Researcher: The target is thioredoxin from Cyanobacteriota: MSLTVDQITFNHEVLGASVPVLVNFWAPWCGVCRMVSPMLTDLQTQWQGQIKLVSINADENLKLANAYRLKNLPTVMLFDRGTLQCRFEDFQDRDDFRNAAENLQMALESLMLRQGCSA

The starting minibinder is: MSEEELKLKEEILRQRMRSELRFIRSLVREGSPDALDEAESFLMGMRAALEEVKKDMPELYREIMRAFRETMREIRRAR

Backbone model:
């Protein structure tokens, strides 16, 4: 389940989160954006409680979209401890979705191993 | 909304709809029945959104509707 976030709540819900945050920028007219949800839900299920999913309507949050130089939709971003770790955008075909899912999984594994290794 | 703000919103929407169209055309190039059905579905959603901005953004409406009609013709030819 993803939390709807806007430019008023972004700093608290994304930058202030205690776990990594997957941010999904979408718009109601964007049919392709609906292809992102299964990918992110699978990651949330796999990482159960260790990541946070948020969604942001880019059409209703223009200042936030401009701040992150959002050029196309869908755009997926991974934040950890207030810092943008990676972003995936310009999905041109179905392979780009599979590649993004694989890269997100590897990025999350790397973030979690760094935390474990410091113990 | 100021005329400047409306033009900025229109340009942003133009770029994002162009990006959506690029993905839709990749589905048309795949050409499978499922890909063509998805492409048509995505086009219909875009058309619905364009009708909401037709009055305020007539140039965007005309541009994307032209691409919509061209892409729909390509879908019909691929079927």
């Amino acid at each position: 389940m993803s939390l709807t976030v806007d430019q008023i709540t972004f700093n608290h819900e994304v930058l202030g989160a205690s776990v990594p945050v997957l941010v999904n920028f979408w718009a109601p007219w964007c049919g392709v954006c609906r292809m992102v949800s299964p990918m992110l839900t699978d990651l949330q299920t796999q990482w159960q409680g260790q990541i946070k999913l948020v969604s942001i309507n880019a059409d209703e949050n223009l200042k936030l979209a401009n701040a992150y130089r959002l050029k196309n939709l869908p755009t997926v971003m991974l934040f950890d401890r207030g810092t943008l770790q990676c972003r995936f955008e310009d999905f041109q075909d179905r392979d780009d979705f599979r590649n993004a899912a694989e890269n997100l999984q590897m990025a999350l594994e790397s973030l979690m191993l760094r935390q474990g290794c410091s113990a | 909304m100021s005329e400047e703000e409306l033009k900025l919103k229109e340009e942003i929407l133009r770029q994002r709809m162009r990006s959506e169209l690029r993905f839709i055309r990749s589905l048309v190039r795949e050409g499978s029945p499922d890909a063509l059905d998805e492409a048509e579905s995505f086009l219909m959603g875009m058309r619905a959104a364009l009708e909401e901005v037709k009055k305020d953004m007539p140039e965007l409406y005309r541009e994307i509707m032209r691409a919509f009609r061209e892409t729909m013709r390509e879908i019909r030819r691929a079927r």

Modeller: Every structure and change in binding described here is a prediction, not a measurement.

Researcher: What happens when the binder's isoleucine 12 goes to leucine, arginine 22 to asparagine and glutamate 30 to isoleucine?

Modeller: Predicted binding is much stronger. All three sit in the first helix. Ile12 only grazed the target, whereas Leu12 lies against its Leu70, Lys71 and Asn72. Asn22 trades a salt bridge with target Asp90 for a hydrogen bond to Gln92, and Ile30 trades one with Arg94 for packing against it. A closer fit may outweigh the lost charge pairs, though no single mutation can be credited. This becomes the best design so far.

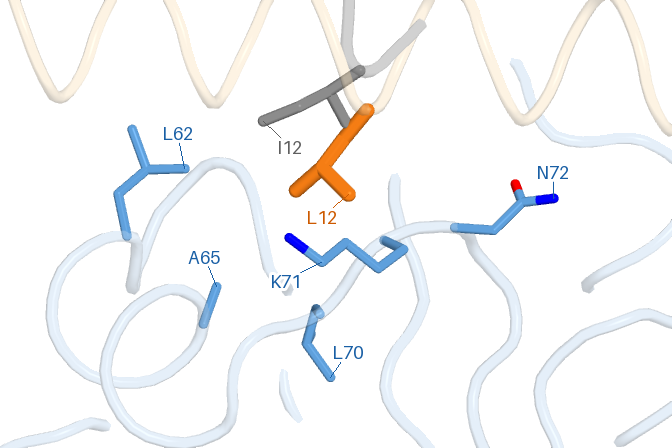
Isoleucine 12 to leucine near target Leu70, Lys71 and Asn72, with the old side chain gray, the new one orange and target residues blue. The close-ups each come from a single predicted structure, whose polar contacts are dashed; the description keeps to bonds found in a majority of the models.

Researcher: And arginine 16 to methionine?

Modeller: That is expected to enhance affinity, so it is carried forward. Arg16 formed a salt bridge with target Asp59 and hydrogen bonds to the backbone of Pro28 and Trp29. Met16 keeps the packing on Cys30 and Leu73 and adds Trp29, while binder Lys9 takes over Asp59. A flexible, nonpolar chain probably suits this greasy patch.

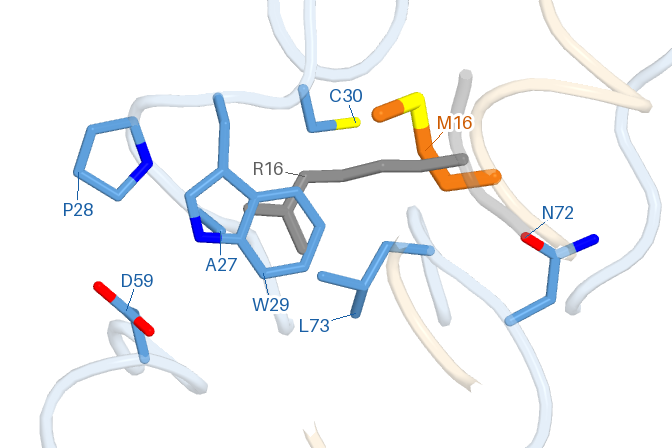
Arginine 16 to methionine, with target Trp29, Cys30, Asp59 and Leu73.

Researcher: What about glutamate 5 to threonine, leucine 8 to threonine, glutamate 20 to proline and phenylalanine 23 to leucine?

Modeller: Predicted binding is far weaker, and no reliable pose emerges. Previously, Glu5 and Leu8 touched target Leu62, Glu20 hydrogen-bonded to the backbone of Gly31 and Val32, and Phe23 covered a broad patch. Proline may also disrupt the helix, but the causes cannot be separated.

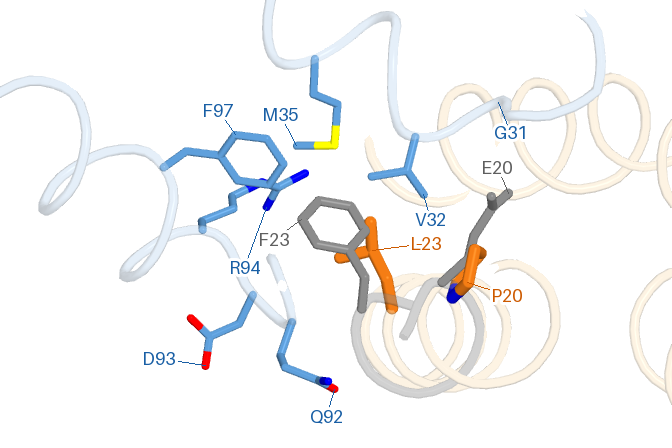
Phenylalanine 23 to leucine and glutamate 20 to proline, with target Gly31, Val32, Met35 and Phe97.

Researcher: How do glutamate 5 to proline, leucine 12 to phenylalanine and leucine 27 to methionine fare?

Modeller: They are expected to reduce affinity. Phe12 leaves the target's Leu70 loop for Ala58, Leu62 and Ala65. Pro5 and Met27 give up contacts with target Leu62 and Arg94, and binder Leu8 also leaves Leu62. The ring's new packing apparently does not compensate.

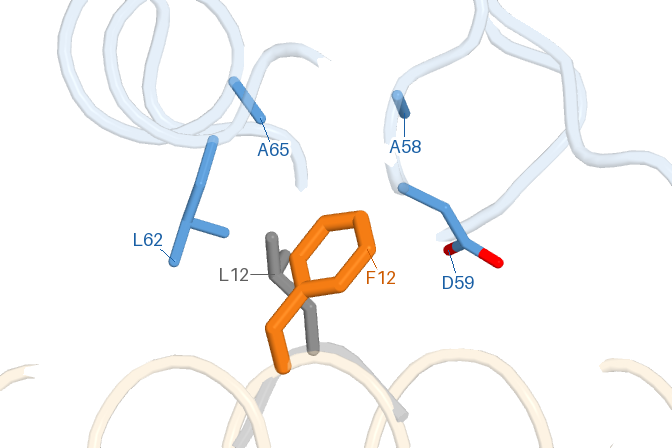
Leucine 12 to phenylalanine, overlaid near target Ala58, Leu62 and Ala65.

Researcher: And arginine 76 to glutamate, in the third helix?

Modeller: Predicted binding is essentially unchanged. Neither side chain makes lasting contact with the target, which probably explains why reversing the charge matters so little. The mutation is not kept.

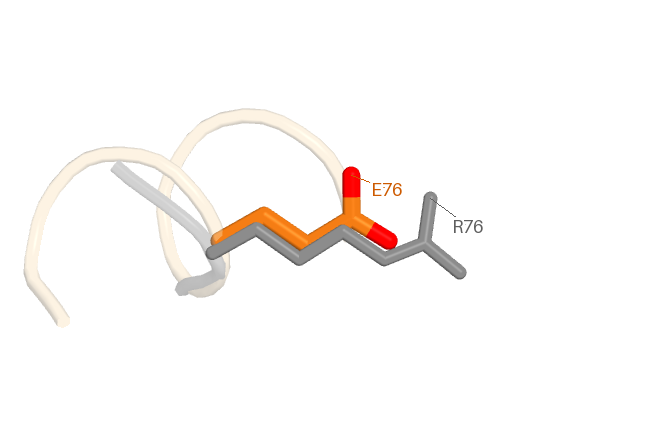
Arginine 76 to glutamate, with no target residue close enough to draw.

Researcher: What comes of methionine 1 to asparagine, glutamate 20 to asparagine, glutamate 38 to glutamine and phenylalanine 42 to methionine?

Modeller: A large reduction in affinity is expected. Asn20 still hydrogen-bonds to the target backbone, but Asn1 loses target Leu62. In the second helix, Gln38 turns a salt bridge with target Arg94 into a hydrogen bond, and Met42 retains only Met35 where the ring also covered Gly31 and Val32. These losses may add up.

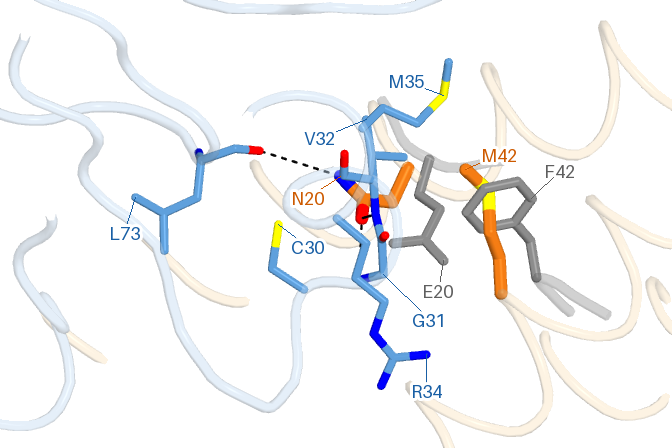
Glutamate 20 to asparagine and phenylalanine 42 to methionine, with target Gly31, Val32 and Met35.

Researcher: What does leucine 8 to glutamine do alone?

Modeller: It makes predicted binding much weaker. Leu8 rested on target Leu62, Ala65 and Asn66, while Gln8 merely brushes Asn66, and the binder's Met1, Glu4 and Glu5 lose contacts too. A polar amide seems poorly suited to this largely nonpolar surface.

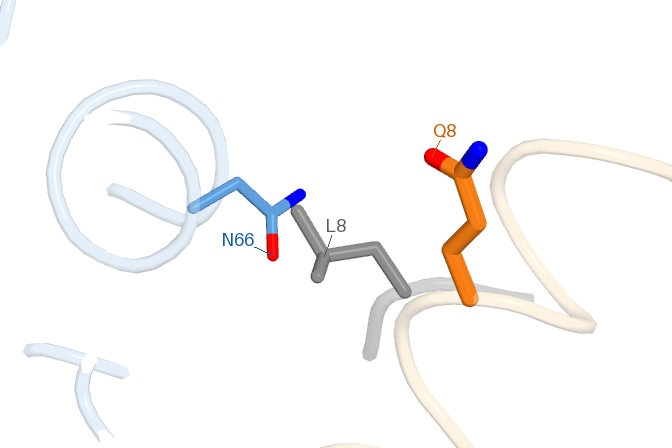
Leucine 8 to glutamine, overlaid near target Asn66.

Researcher: Suppose leucine 8 goes to glutamate, methionine 16 to proline, serine 19 to glycine and asparagine 22 to arginine?

Modeller: Predicted binding is far weaker. Glu8, like glutamine, hardly reaches the target. Pro16 still packs on target Trp29 and Leu73, but it and Gly19 both lose hydrogen bonds to Asn72, while Arg22 regains the Asp90 salt bridge. Proline and glycine both tend to destabilize helices, which may add to the cost.

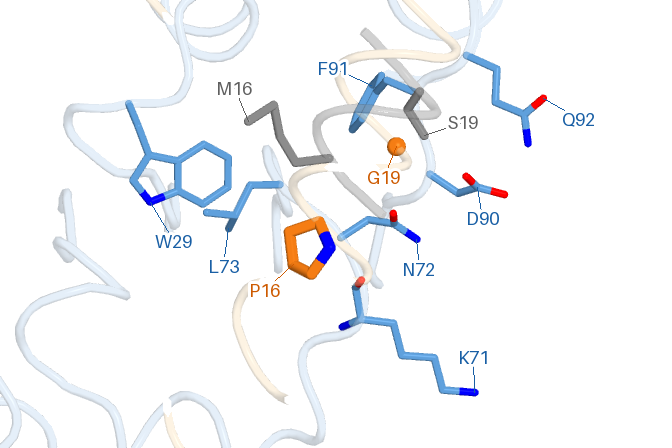
Methionine 16 to proline and serine 19 to glycine, with target Trp29, Asn72 and Leu73.

Researcher: And phenylalanine 23 to asparagine?

Modeller: This is expected to reduce affinity sharply, and the pose shifts. Phe23 lay against target Val32, Met35, Phe97 and the stretch from Gln92 to Arg94. Asn23 keeps only Val32 and adds a hydrogen bond to the Phe91 backbone. A small polar group presumably cannot replace a ring covering so much hydrophobic surface.

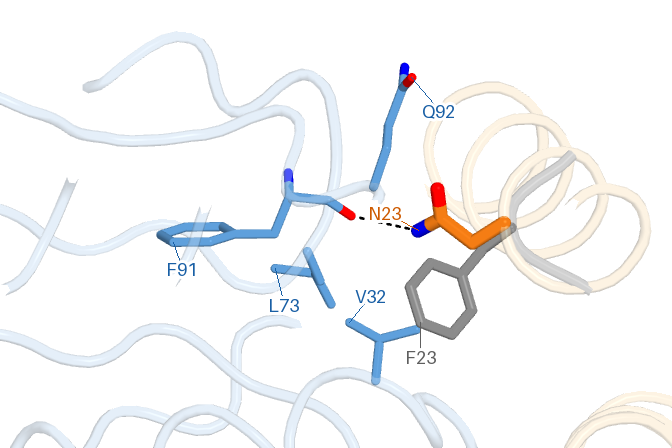
Asparagine replacing phenylalanine 23, overlaid near target Val32, Phe91 and Gln92.

Researcher: What about glutamine 15 to methionine, methionine 16 to leucine, serine 19 to asparagine and asparagine 22 to arginine?

Modeller: Together they make predicted binding much weaker. Met15 moves from target Asn72 to Lys71, and Leu16 keeps Trp29 and Leu73 but loses Cys30. Positions 16 and 19 stop hydrogen-bonding to target Asn72, and position 22 to Gln92. The grip on these loops appears to loosen.

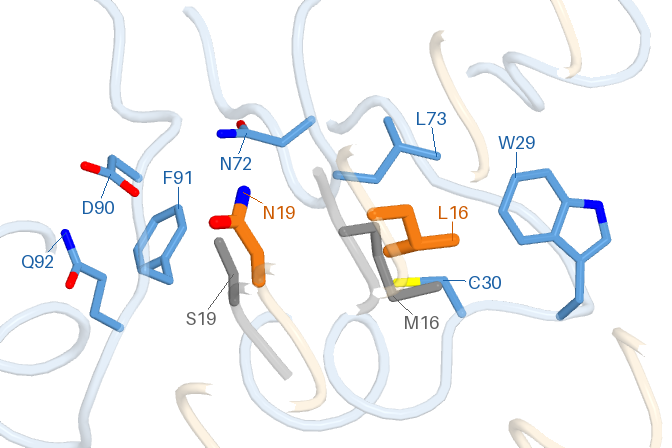
Methionine 16 to leucine and serine 19 to asparagine, with target Trp29, Cys30, Asn72 and Leu73.

Researcher: How about glutamate 20 to arginine, leucine 27 to arginine and glutamate 38 to tyrosine?

Modeller: Predicted binding is weaker, with a shifted pose. Arg20 abandons the backbone of target Gly31 and Val32 for Gln92, and positions 27 and 38 both lose Arg94. Those backbone amides start a target helix, a setting that generally welcomes a hydrogen-bond acceptor like glutamate over a donor like arginine.

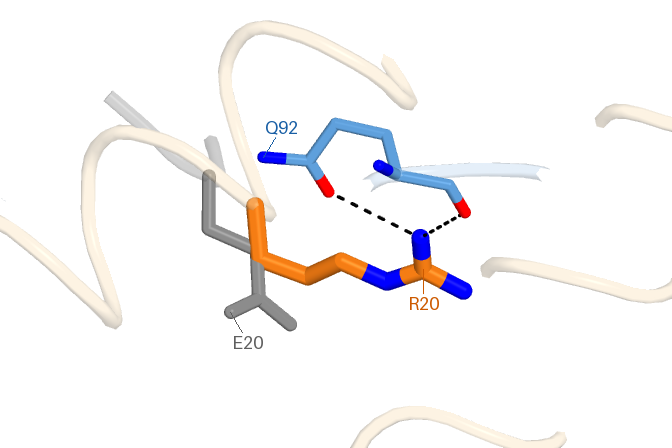
Glutamate 20 to arginine, overlaid near target Gln92.

Researcher: And glutamate 20 to phenylalanine, serine 26 to lysine and leucine 27 to tyrosine?

Modeller: Expected affinity falls steeply. Lys26 turns a contact with target Asp93 into a salt bridge, and Tyr27 still packs on Arg94. Phe20 touches target Val32 but cannot make glutamate's hydrogen bonds, a plausible cause alongside binder Met16 losing Leu73.

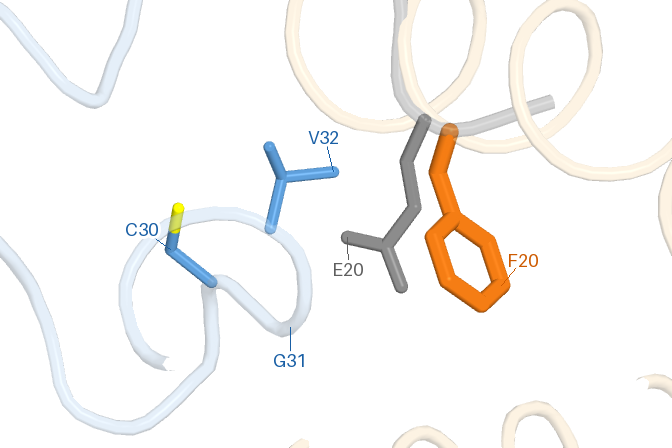
Glutamate 20 to phenylalanine, with target Cys30, Gly31 and Val32.

Researcher: What does serine 19 to leucine do?

Modeller: Predicted binding stays about level, and the mutation is not kept. Leu19 exchanges a hydrogen bond to target Asn72 for packing on Asn72, Asp90 and Gln92. Binder Arg18 gains a salt bridge, but Met16 and Glu20 each lose a hydrogen bond, so the effects may cancel.

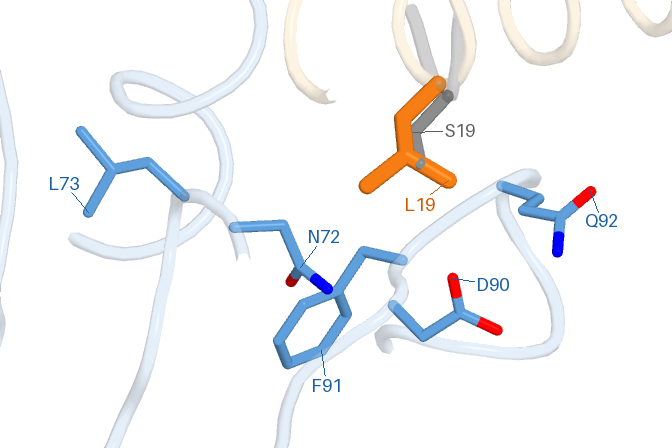
Serine 19 to leucine, with target Asn72, Asp90 and Gln92.

Researcher: What about glutamine 15 to valine, phenylalanine 23 to tyrosine, serine 26 to threonine and leucine 27 to methionine?

Modeller: They are expected to reduce affinity greatly. Val15 moves from target Asn72 to Lys71, Thr26 moves from Asp93 to the Gln92 backbone, and Met27 loses Arg94. Tyr23 keeps most of the ring's packing. The contacts do not readily explain so large a drop.

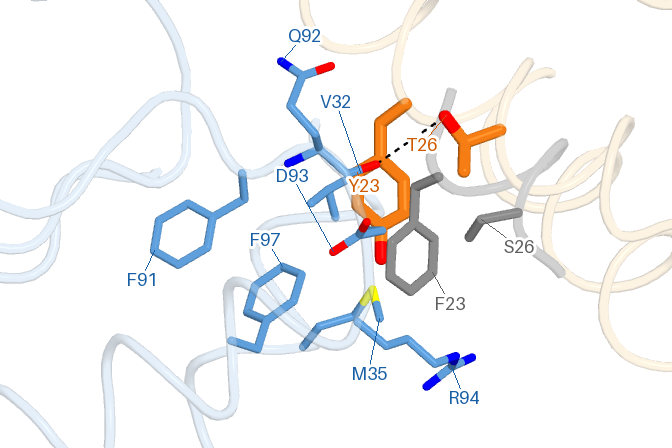
Phenylalanine 23 to tyrosine and serine 26 to threonine, with target Val32, Met35, Gln92 and Phe97.

Researcher: And leucine 12 to histidine, isoleucine 30 to glutamate, glutamate 38 to methionine and alanine 49 to glutamate?

Modeller: Predicted binding is stronger, making this the best design so far. His12 leaves the target's Leu70 loop to pack on Ala58, Asp59 and Leu62 and hydrogen-bond to Asp59, while binder Gln15 and Met16 pick up that loop. Glu30 takes over the salt bridge with target Arg94 as Met38 settles on Met35. Glu49 still touches target Trp29, though near the like-charged Asp59. The gain belongs to the whole set.

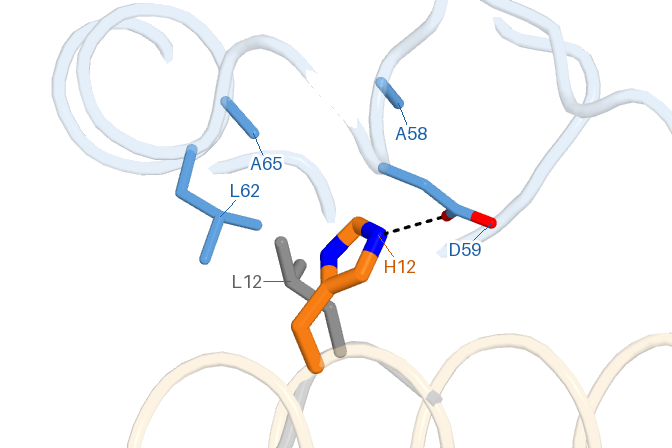
Leucine 12 to histidine, overlaid near target Ala58, Asp59 and Leu62.

Researcher: What follows from histidine 12 to asparagine, methionine 17 to tryptophan, glutamate 20 to lysine and aspartate 34 to tyrosine?

Modeller: Predicted binding is far weaker, and the binder sits differently. Asn12 loses the target's Asp59 patch, Trp17 loses Trp29, and Lys20 touches Trp29 without glutamate's backbone hydrogen bonds. Tyr34 exchanges a salt bridge with target Arg94 for packing on Arg69. Several anchors go at once, so none can be singled out.

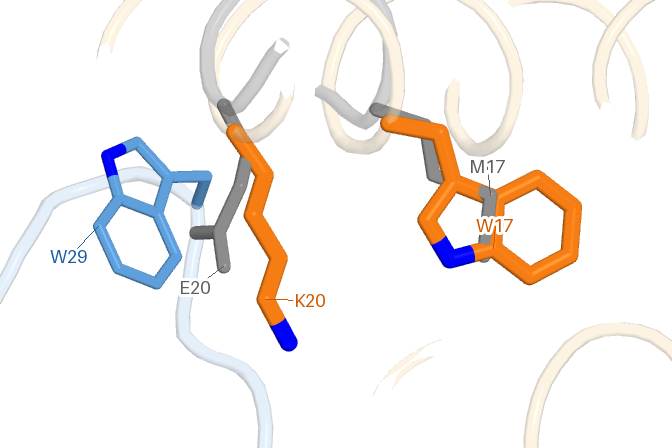
Glutamate 20 to lysine and methionine 17 to tryptophan, overlaid near target Trp29.

Researcher: And histidine 12 to phenylalanine, glutamine 15 to proline, methionine 38 to glutamate and glutamate 49 to methionine?

Modeller: These are expected to reduce affinity. Phe12 covers much the same patch but cannot hydrogen-bond to target Asp59, and Pro15 loses the hydrogen bond to the Lys71 backbone. Glu38 leaves target Met35 for Arg94, which binder Asp34 releases, and Met49 stays on Trp29. The lost hydrogen bonds and a proline within the helix may outweigh removing the charge repulsion.

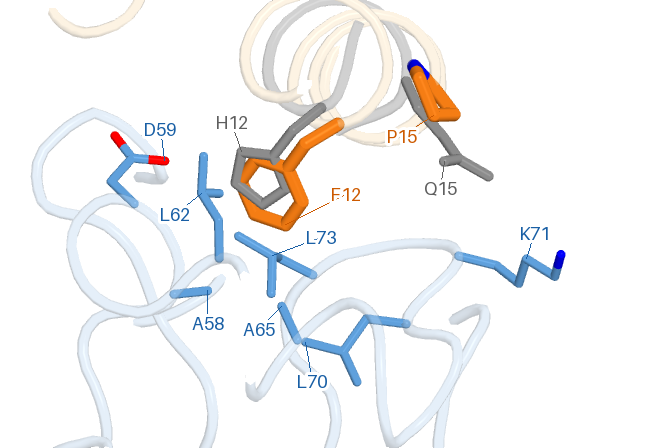
Histidine 12 to phenylalanine and glutamine 15 to proline, with target Asp59, Leu62 and Lys71.

Researcher: Which design comes out best overall?

Modeller: The one from round 15, with much stronger predicted binding than the start and a confidently modelled interface. It carries His12, Met16, Asn22, Met38 and Glu49, with position 30 back to glutamate: MSEEELKLKEEHLRQMMRSELNFIRSLVREGSPDALDMAESFLMGMRAELEEVKKDMPELYREIMRAFRETMREIRRAR

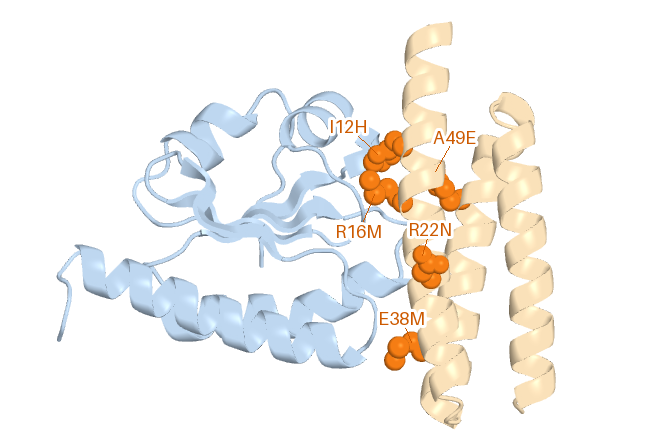
The final complex, with the target pale blue, the binder pale orange and side chains that differ from the start as orange spheres.

Researcher: What does this target want from a binder?

Modeller: The predictions favor phenylalanine at binder position 23, against target Val32, Met35 and Phe97, and methionine at 16, against Trp29 and Leu73. Single mutations support both, and also leucine over glutamine at 8, although Leu8 is not among the final contacts.

Combined mutations suggest, less firmly, glutamate at 20 for the target's Gly31 and Val32 backbone, histidine at 12 for Asp59, acidic residues at 30 and 34 for Arg94, and nonpolar side chains at 38 and 42 for Met35. Binder positions 19 and 76 tolerate the changes tried alone. The predictions disfavor small polar replacements at 23, and every variant that replaces Glu20 or puts proline in the first helix has weaker predicted binding, though always with other mutations present.